The starting design was a 94-residue minibinder that lay against a TIM barrel protein from Aerococcus urinaeequi, holding it with a helix, a strand and a long loop. All structures and outcomes described here were computed, and none was measured.

The target, possibly one domain of the full protein: MIGSCSVTFRDDSVDYIIDLAKEAGIQAIEWSSDNHLPKNDIAQAENVAQLMQEAGLTTSSYGTYYKLGSFDDFEPFIQIAQIVDASIIRVWAGEEGSADVDGEYREDIIEDANRIGKMASEANLSIALEYHMDTLTDTPASAQQLTQEITAPNAYL

The starting binder: MSKEERQERVDRLVKRLAKILEVPEIKEILEKLGIRGKFISLFEKDDPNEPARGYVFLQPSFYPSMSPDTLPPNGALIILDIDKNLNYKILEVR

Structure prediction before any mutation:
């Protein structure tokens, strides 16, 4: 099965992206909270869910800009993921590179991951950590260590 | 976007996807680990002479799960550049 991220088409409409995916043989799409699937926009989420179902495509994941360590309200992301039938919510492992943080910062990231992991688990969802510069997943070693430190069983890379 | 521009974009995407699936380094990982899940994101640049950046996630299933006995990465992330002539360069393997 081949999937792709909607952020590669950020300036395109949902309809166009779905049609493009069908023609290209893409079977799954990750939808982004910054572009096509904003948190708290239920009507848009319902529209995307309907179009995906009609196209016979799967929403592989809900890509967000939720930053671990923020301790922000996570329920809006869960609601959107449920509407589009995404089983995975992708989040960011903070806002600072692994070489630039201390243990307290790292502990906050782990605590928030366990918090939202529990919330997601109660909704039958998983949390995925974005591989990215300026986060704790900026190197393979730090990313691997972080997933070992997080105790939520539904949080992974 | 015109119908012609859309079709050119689809054609580029299809060609690059097909090439990525034949990259020897990626094929070796897929075969060695018995991995079937492929999540591929291609980011084109504004300058068409610059290569597109590819993020290739190879996972045992399309929706990985964690358990105490299953540690990430149970697959691989390959970061590569792939140009308009389908020449590629592996930048990183995680």
């Amino acid at each position: 099965m081949i999937g792709s991220c909607s952020v590669t088409f950020r300036d395109d409409s949902v309809d166009y992206i779905i049609d493009l995916a069908k023609e290209a043989g893409i079977q799954a799409i990750e939808w982004s909270s910054d572009n096509h699937l904003p948190k708290n926009d239920i009507a848009q989420a319902e529209n995307v869910a309907q179009l995906m179902q009609e196209a016979g495509l799967t929403t592989s994941s809900y890509g967000t800009y939720y930053k671990l360590g923020s301790f922000d309200d996570f329920e809006p992301f869960i609601q959107i993921a449920q509407i589009v039938d995404a089983s995975i919510i992708r989040v960011w492992a903070g806002e600072e590179g692994s070489a630039d943080v201390d243990g307290e910062y790292r502990e906050d990231i782990i605590e928030d991951a366990n918090r939202i992991g529990k919330m997601a688990s109660e909704a039958n969802l998983s949390i995925a950590l974005e591989y990215h510069m300026d986060t704790l997943t900026d190197t393979p070693a730090s990313a691997q260590q972080l997933t070992q430190e997080i105790t939520a069983p539904n949080a992974y890379l | 976007m015109s119908k012609e521009e859309r079709q050119e974009r689809v054609d580029r995407l299809v060609k690059r996807l097909a090439k990525i699936l034949e990259v020897p380094e990626i094929k070796e990982i897929l075969e060695k680990l018995g991995i079937r899940g492929k999540f591929i994101s291609l980011f084109e640049k504004d300058d068409p002479n610059e290569p597109a950046r590819g993020y290739v996630f190879l996972q045992p299933s399309f929706y990985p799960s964690m358990s105490p006995d299953t540690l990430p990465p149970n697959g691989a992330l390959i970061i590569l550049d792939i140009d308009k002539n389908l020449n590629y360069k592996i930048l990183e393997v995680r």

The binder's first helix ran along a target helix, with Val10, Leu13 and Val14 covering the target's Leu20, Glu23 and Ala24. Its Arg6 and Arg9 formed salt bridges to target Glu23 and Asp12. The binder's strand paired with the target's N-terminal strand through the backbones of Lys38 and Ile40, and its loop rested Phe62, Tyr63, Met66 and Pro73 on the surface beyond.

The first step, F62R, seemed to leave predicted affinity intact. The binder's Phe62 had lain against target Met1, Ile2, Gly3 and Ala28, whereas arginine only brushed Ser87 and Ile88. The ring apparently contributed less than its contacts suggested, but with nothing gained, the starting design stayed.

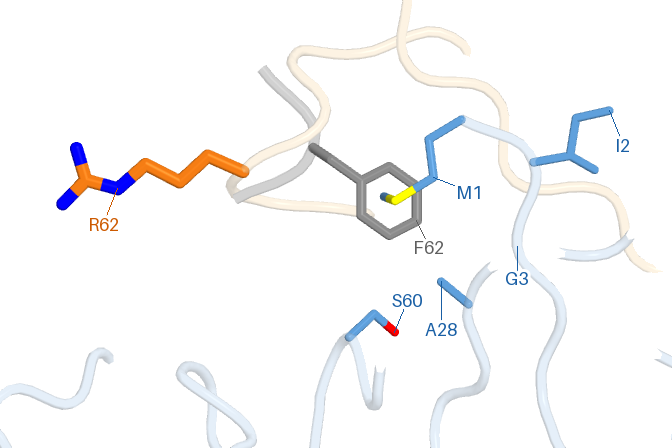
F62R is shown with the old side chain in gray, the new one in orange, and target Met1, Ile2, Gly3, Ala28 and Ser60 in blue. Each close-up shows one of several predicted models, with close polar atoms joined by dashes; the discussion ignores those that don't recur across predictions.

The V10N variant's modelled grip on the target was looser than before. Val10, in the binder's first helix, had nestled against target Leu20 and Glu23, and with asparagine there the complex could not be placed reliably. A short polar side chain that forms helices poorly may have suited neither the helix nor that patch. Valine stayed.

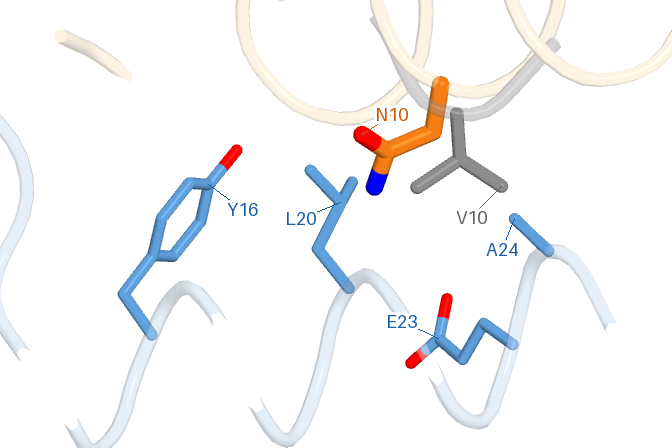
V10N is laid onto the earlier pose, beside target Tyr16, Leu20, Glu23 and Ala24.

In terms of predicted binding, L30Y made the binder superior to the starting design, and it was carried forward. Leu30, in the binder's second helix, had made no lasting contact, and tyrosine just reached target Met1. The first helix also resettled, its Val10 trading target Leu20 and Glu23 for Tyr16 and its Val14 meeting Glu23. So faint a touch hardly explains the gain, which may have been indirect.

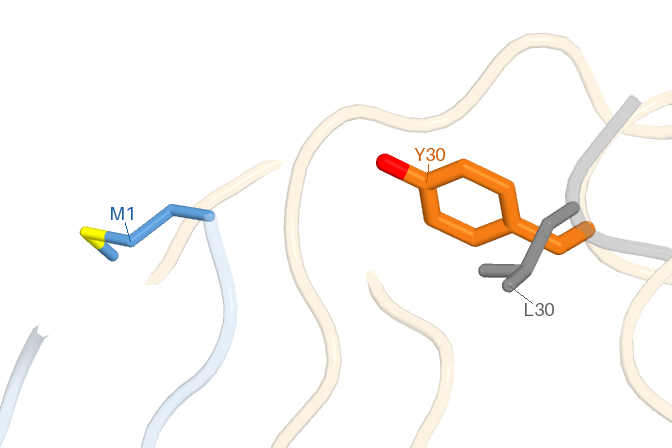
L30Y is shown near target Met1, with the old binder laid onto the new pose.

P64G appeared to diminish computed affinity and was dropped. Pro64, in the binder's loop, had only grazed target Ser87 and Ile88, and glycine touched Glu30, Arg90 and Glu130 just as lightly. Binder Phe39 also lost target Ser60. Proline restricts the backbone where glycine frees it, so a slacker loop is a plausible cause.

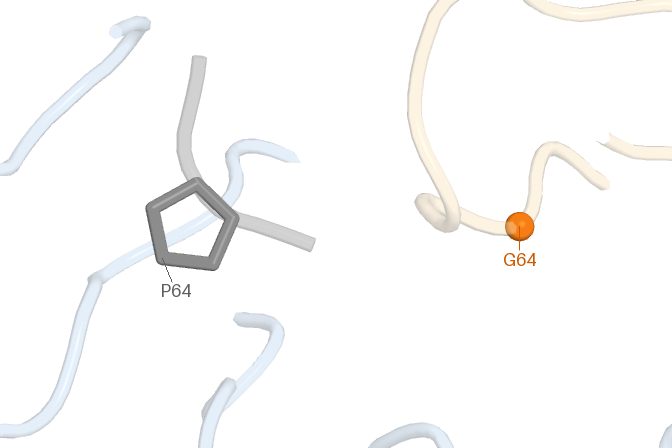
P64G is shown with the old binder laid onto the new pose and no target residue close enough to draw.

With P68E, the predicted grip was looser than that of the best design so far. The binder's Pro68 had rested on target Tyr156, whereas glutamate found no steady partner. Proline rings sit well against aromatic faces, and losing that fit, or the stiffness it gave the loop, probably mattered. Proline was retained.

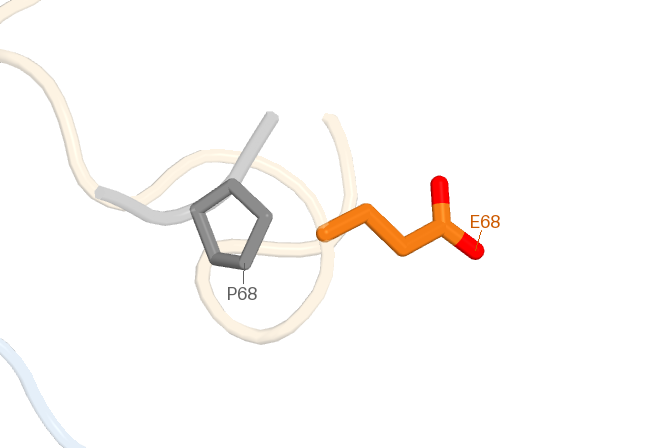
P68E is shown on the new pose with the old binder overlaid, without target residues in range.

For modelled binding, P64A left the binder inferior to the best design so far and was set aside. Alanine exchanged proline's glancing contacts with target Ser87 and Ile88 for a backbone hydrogen bond to target Arg90. That bond did not make up for the replacement, which again suggested that proline's value lay in shaping the loop.

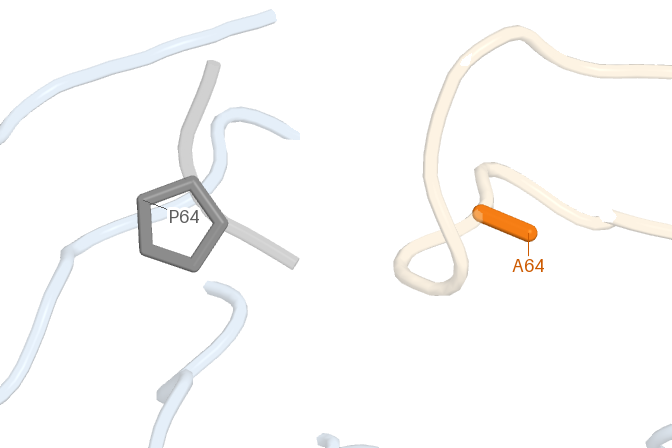
P64A is shown with the old binder superposed on the new pose and no target residue near enough to appear.

R6Y seemed to enhance predicted affinity and joined L30Y in the design. By this point the binder's Arg6 only leaned on target Tyr16, without its original salt bridge. Tyrosine kept that contact and added a hydrogen bond to target Asp19. A ring tipped with a hydroxyl plausibly suited a spot where an aromatic residue lay beside a carboxylate.

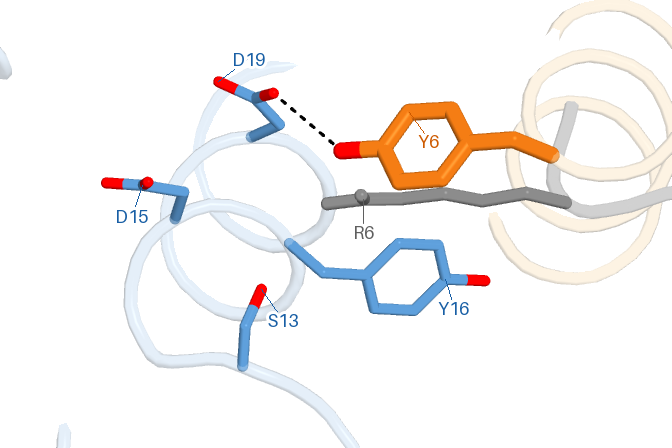
R6Y is shown with target Ser13, Asp15, Tyr16 and Asp19.

The V10R variant's computed grip was tighter than before, and it became the best design so far. Valine had touched only target Tyr16. Arginine lay along Tyr16 and Glu23, made a hydrogen bond involving the backbone with Tyr16, and formed salt bridges to Asp19 and Glu23. Further along the helix, binder Leu17 and Leu21 picked up target Ile26 and Gly25, although Val14 lost Ala24. Unlike asparagine, arginine favors helices and has the length to pack while delivering a positive charge, which probably suited this acidic face.

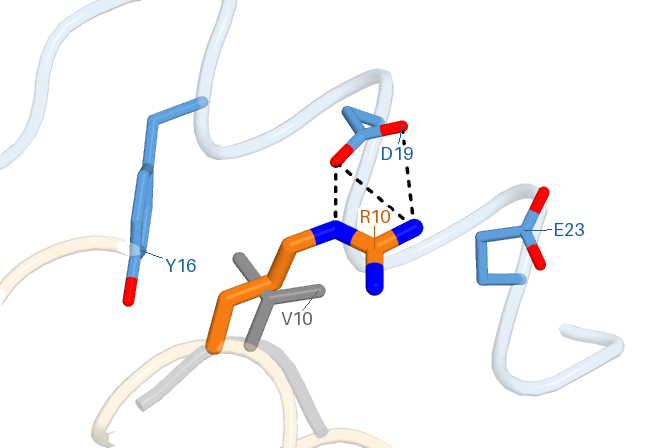
V10R is shown with target Tyr16, Asp19 and Glu23.

S65H was predicted to make a poorer binder than the best design so far, and it was not kept. Ser65, in the binder's loop, had shared a main-chain hydrogen bond with target Tyr131, and histidine merely leaned on that residue. The pose shifted, costing binder Arg9 its bonds to target Asp12 and Tyr16. The larger side chain may have kept the two backbones apart.

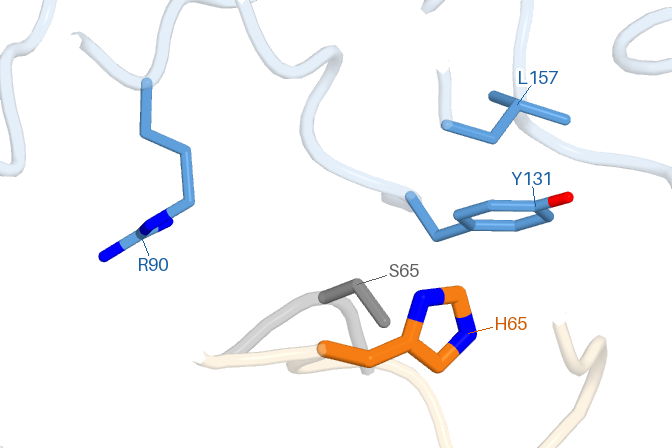
S65H is shown with target Arg90, Tyr131 and Leu157.

I40S appeared to diminish modelled affinity greatly and was discarded. The backbone of the binder's Ile40 had bonded to target Gly3 and Ser4. Serine held no steady contact, and the binder took a different pose altogether. Serine has the same backbone groups, so the branched, hydrophobic isoleucine presumably kept the strand in shape for pairing.

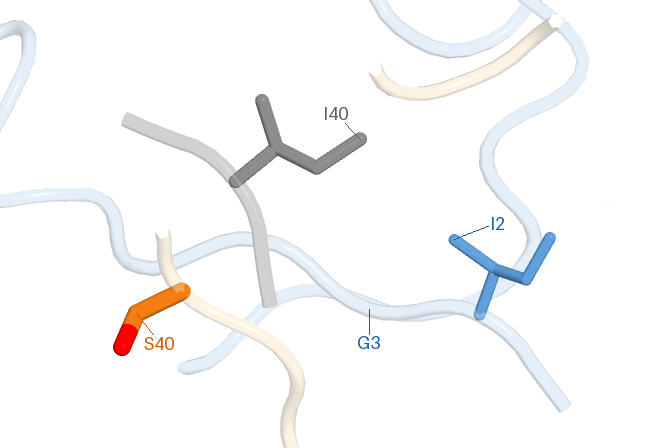
I40S is shown with target Ile2 and Gly3.

The K38P variant's expected hold on the target was looser, so lysine stayed. The binder's Lys38 had paired its backbone with target Met1 and Gly3. Proline kept the Gly3 bond and touched Ile2 but lost the Met1 bond, consistent with its lack of an amide hydrogen. The binder's loop gained packing through Tyr63 and Met66, but its Ser65 and Ser67 lost their hydrogen bonds to target Tyr131.

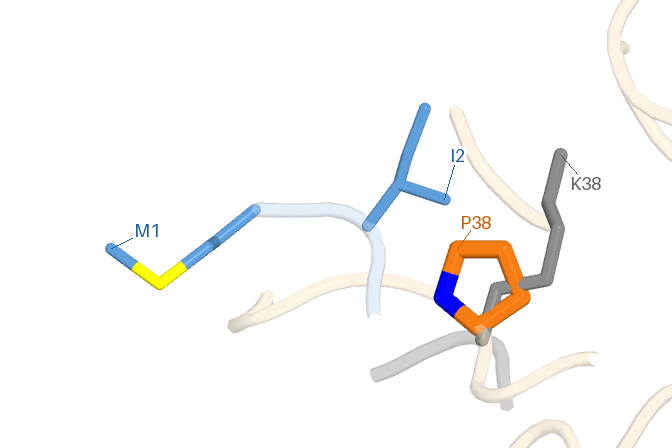
K38P is shown with target Met1 and Ile2.

In terms of computed binding, R9Y made the binder inferior to the best design so far and was dropped. The binder's Arg9 had formed a salt bridge with target Asp12 while lying against Tyr16 and hydrogen bonding to it. Tyrosine made no lasting contact, and the neighboring Tyr6 and Arg10 also let go of target Tyr16. Arg9 probably helped to position this end of the helix.

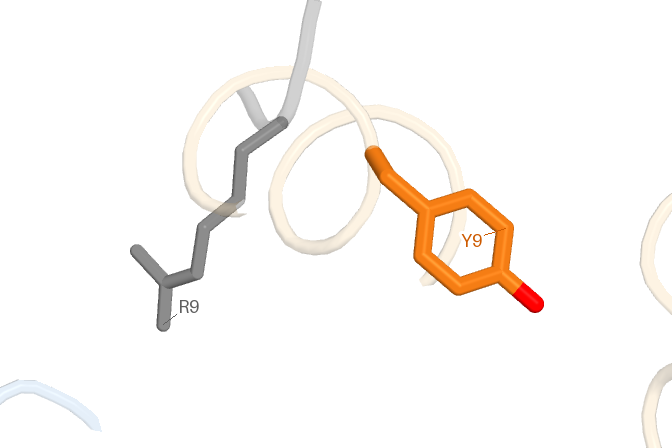
R9Y is shown with the old binder laid onto the new pose and no target residue within drawing distance.

F62Y seemed to leave predicted affinity unchanged. The binder's Phe62 now sat against target Met1 and Ile88. Tyrosine kept only Met1, which binder Phe39 also came to touch. The added hydroxyl found no hydrogen-bond partner on the target, and phenylalanine was retained.

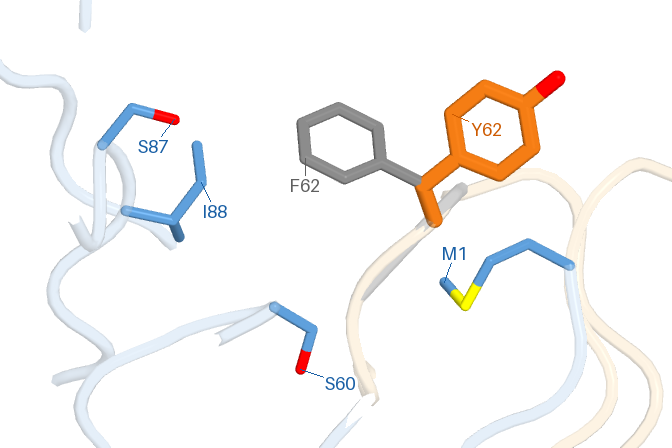
F62Y is shown with target Met1, Ser60, Ser87 and Ile88.

The F43E variant's modelled grip was about as tight as before, and it was not adopted. Phe43, on the binder's strand, had covered target Thr8, while glutamate made no stable contact. Binder Ser41 lost its hydrogen bond to Thr8, and binder Ile40 gained contact with target Ile26. Either these changes offset each other or this end of the strand contributed little.

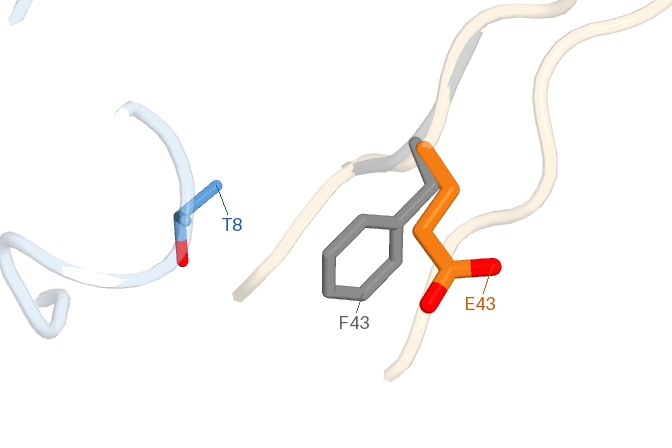
F43E is shown with target Thr8.

For predicted binding, R9M fell below the best design so far, and arginine stayed. Methionine only skimmed target Tyr16 and could replace neither the hydrogen bond to it nor the salt bridge to Asp12. Binder Arg10 also lost its salt bridge to target Asp19. Since methionine is long and flexible too, arginine's charged tip was probably what counted.

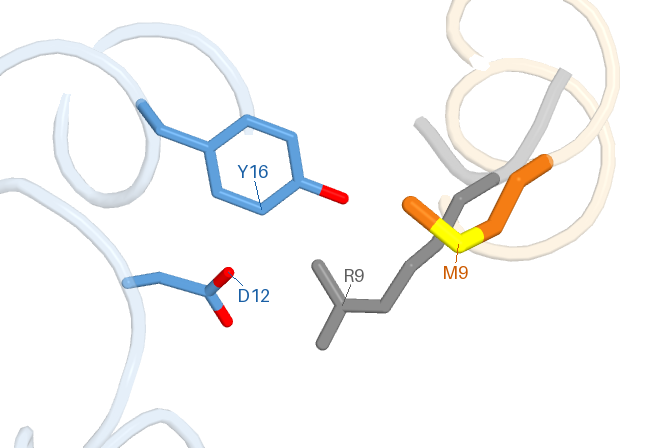
R9M is shown with target Asp12 and Tyr16.

T70S appeared to leave computed affinity intact. Thr70, in the binder's loop, had lain against target Tyr131 and Asp138. Serine kept both, reached His132, and hydrogen bonded to the backbones of Thr137 and Asp138. The contacts do not explain why these additions brought no gain, and threonine remained.

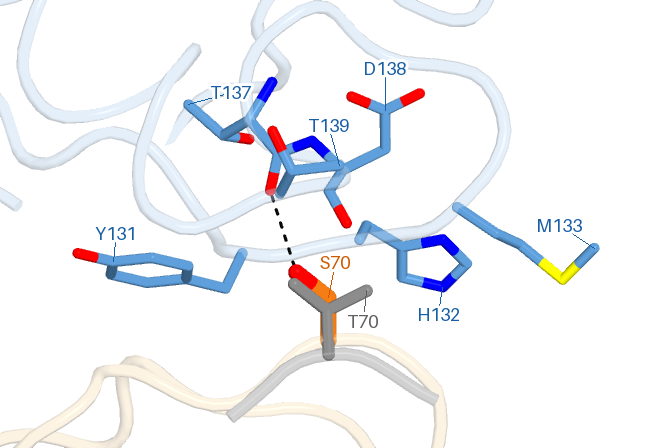
T70S is shown with target Tyr131, His132, Met133, Thr137, Asp138 and Thr139.

When P64A was tried again, now alongside Tyr6 and Arg10, the predicted grip was looser, and proline was kept. In this background the binder's Pro64 sat against target Cys5, Glu30 and Arg90, with a backbone hydrogen bond to Arg90. Alanine scarcely reached Cys5, the pose shifted, and binder Arg9 lost its bonds to target Asp12 and Tyr16. The shape of the loop seemed to influence how the helix sat as well.

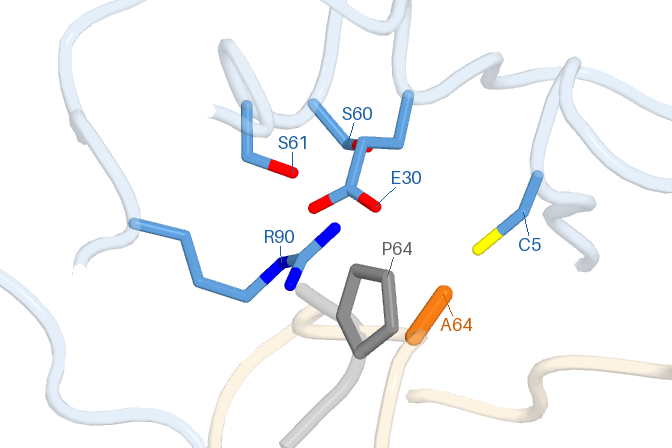
P64A is shown with target Cys5, Glu30, Ser60, Ser61 and Arg90.

The best design overall carried L30Y, R6Y and V10R. It was predicted to bind far better than the start, and its interface was modelled with confidence.

Its sequence: MSKEEYQERRDRLVKRLAKILEVPEIKEIYEKLGIRGKFISLFEKDDPNEPARGYVFLQPSFYPSMSPDTLPPNGALIILDIDKNLNYKILEVR

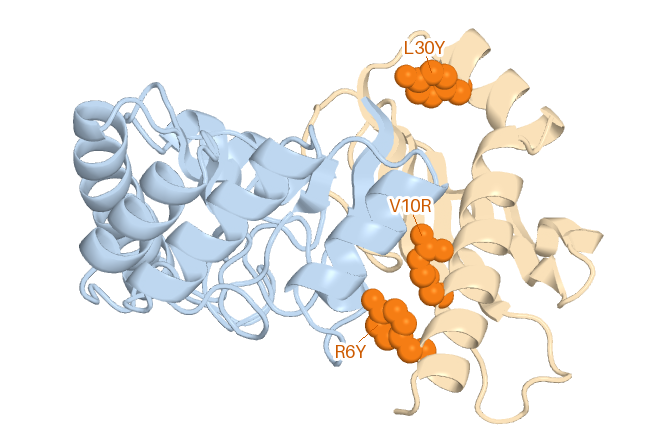
The whole final complex is shown with the target in pale blue, the binder in pale orange, and the side chains that differ from the start as orange spheres.

The predictions favor a binder whose first helix meets the target's acidic patch with long, positive side chains: Arg9 for target Asp12, and Arg10 for Asp19 and Glu23. Both join binder Tyr6 around target Tyr16, while the hydrophobic Leu13, Val14, Leu17 and Leu21 continue along the surface. Tyrosine is also preferred to leucine at binder position 30, for reasons that remain unclear. The binder's strand should keep Ile40 and a backbone amide at position 38 to pair with the target's N-terminal strand. Its loop does best with the rigid Pro64 near target Arg90, the small Ser65 against target Tyr131, and proline at 68.

Binder positions 43, 62 and 70 tolerated the replacements tried. The predictions argue against giving up the charge at 9, placing asparagine at 10 or proline at 38, enlarging 65 to histidine, replacing the loop prolines at 64 and 68, and above all exchanging Ile40 for a small polar residue such as serine.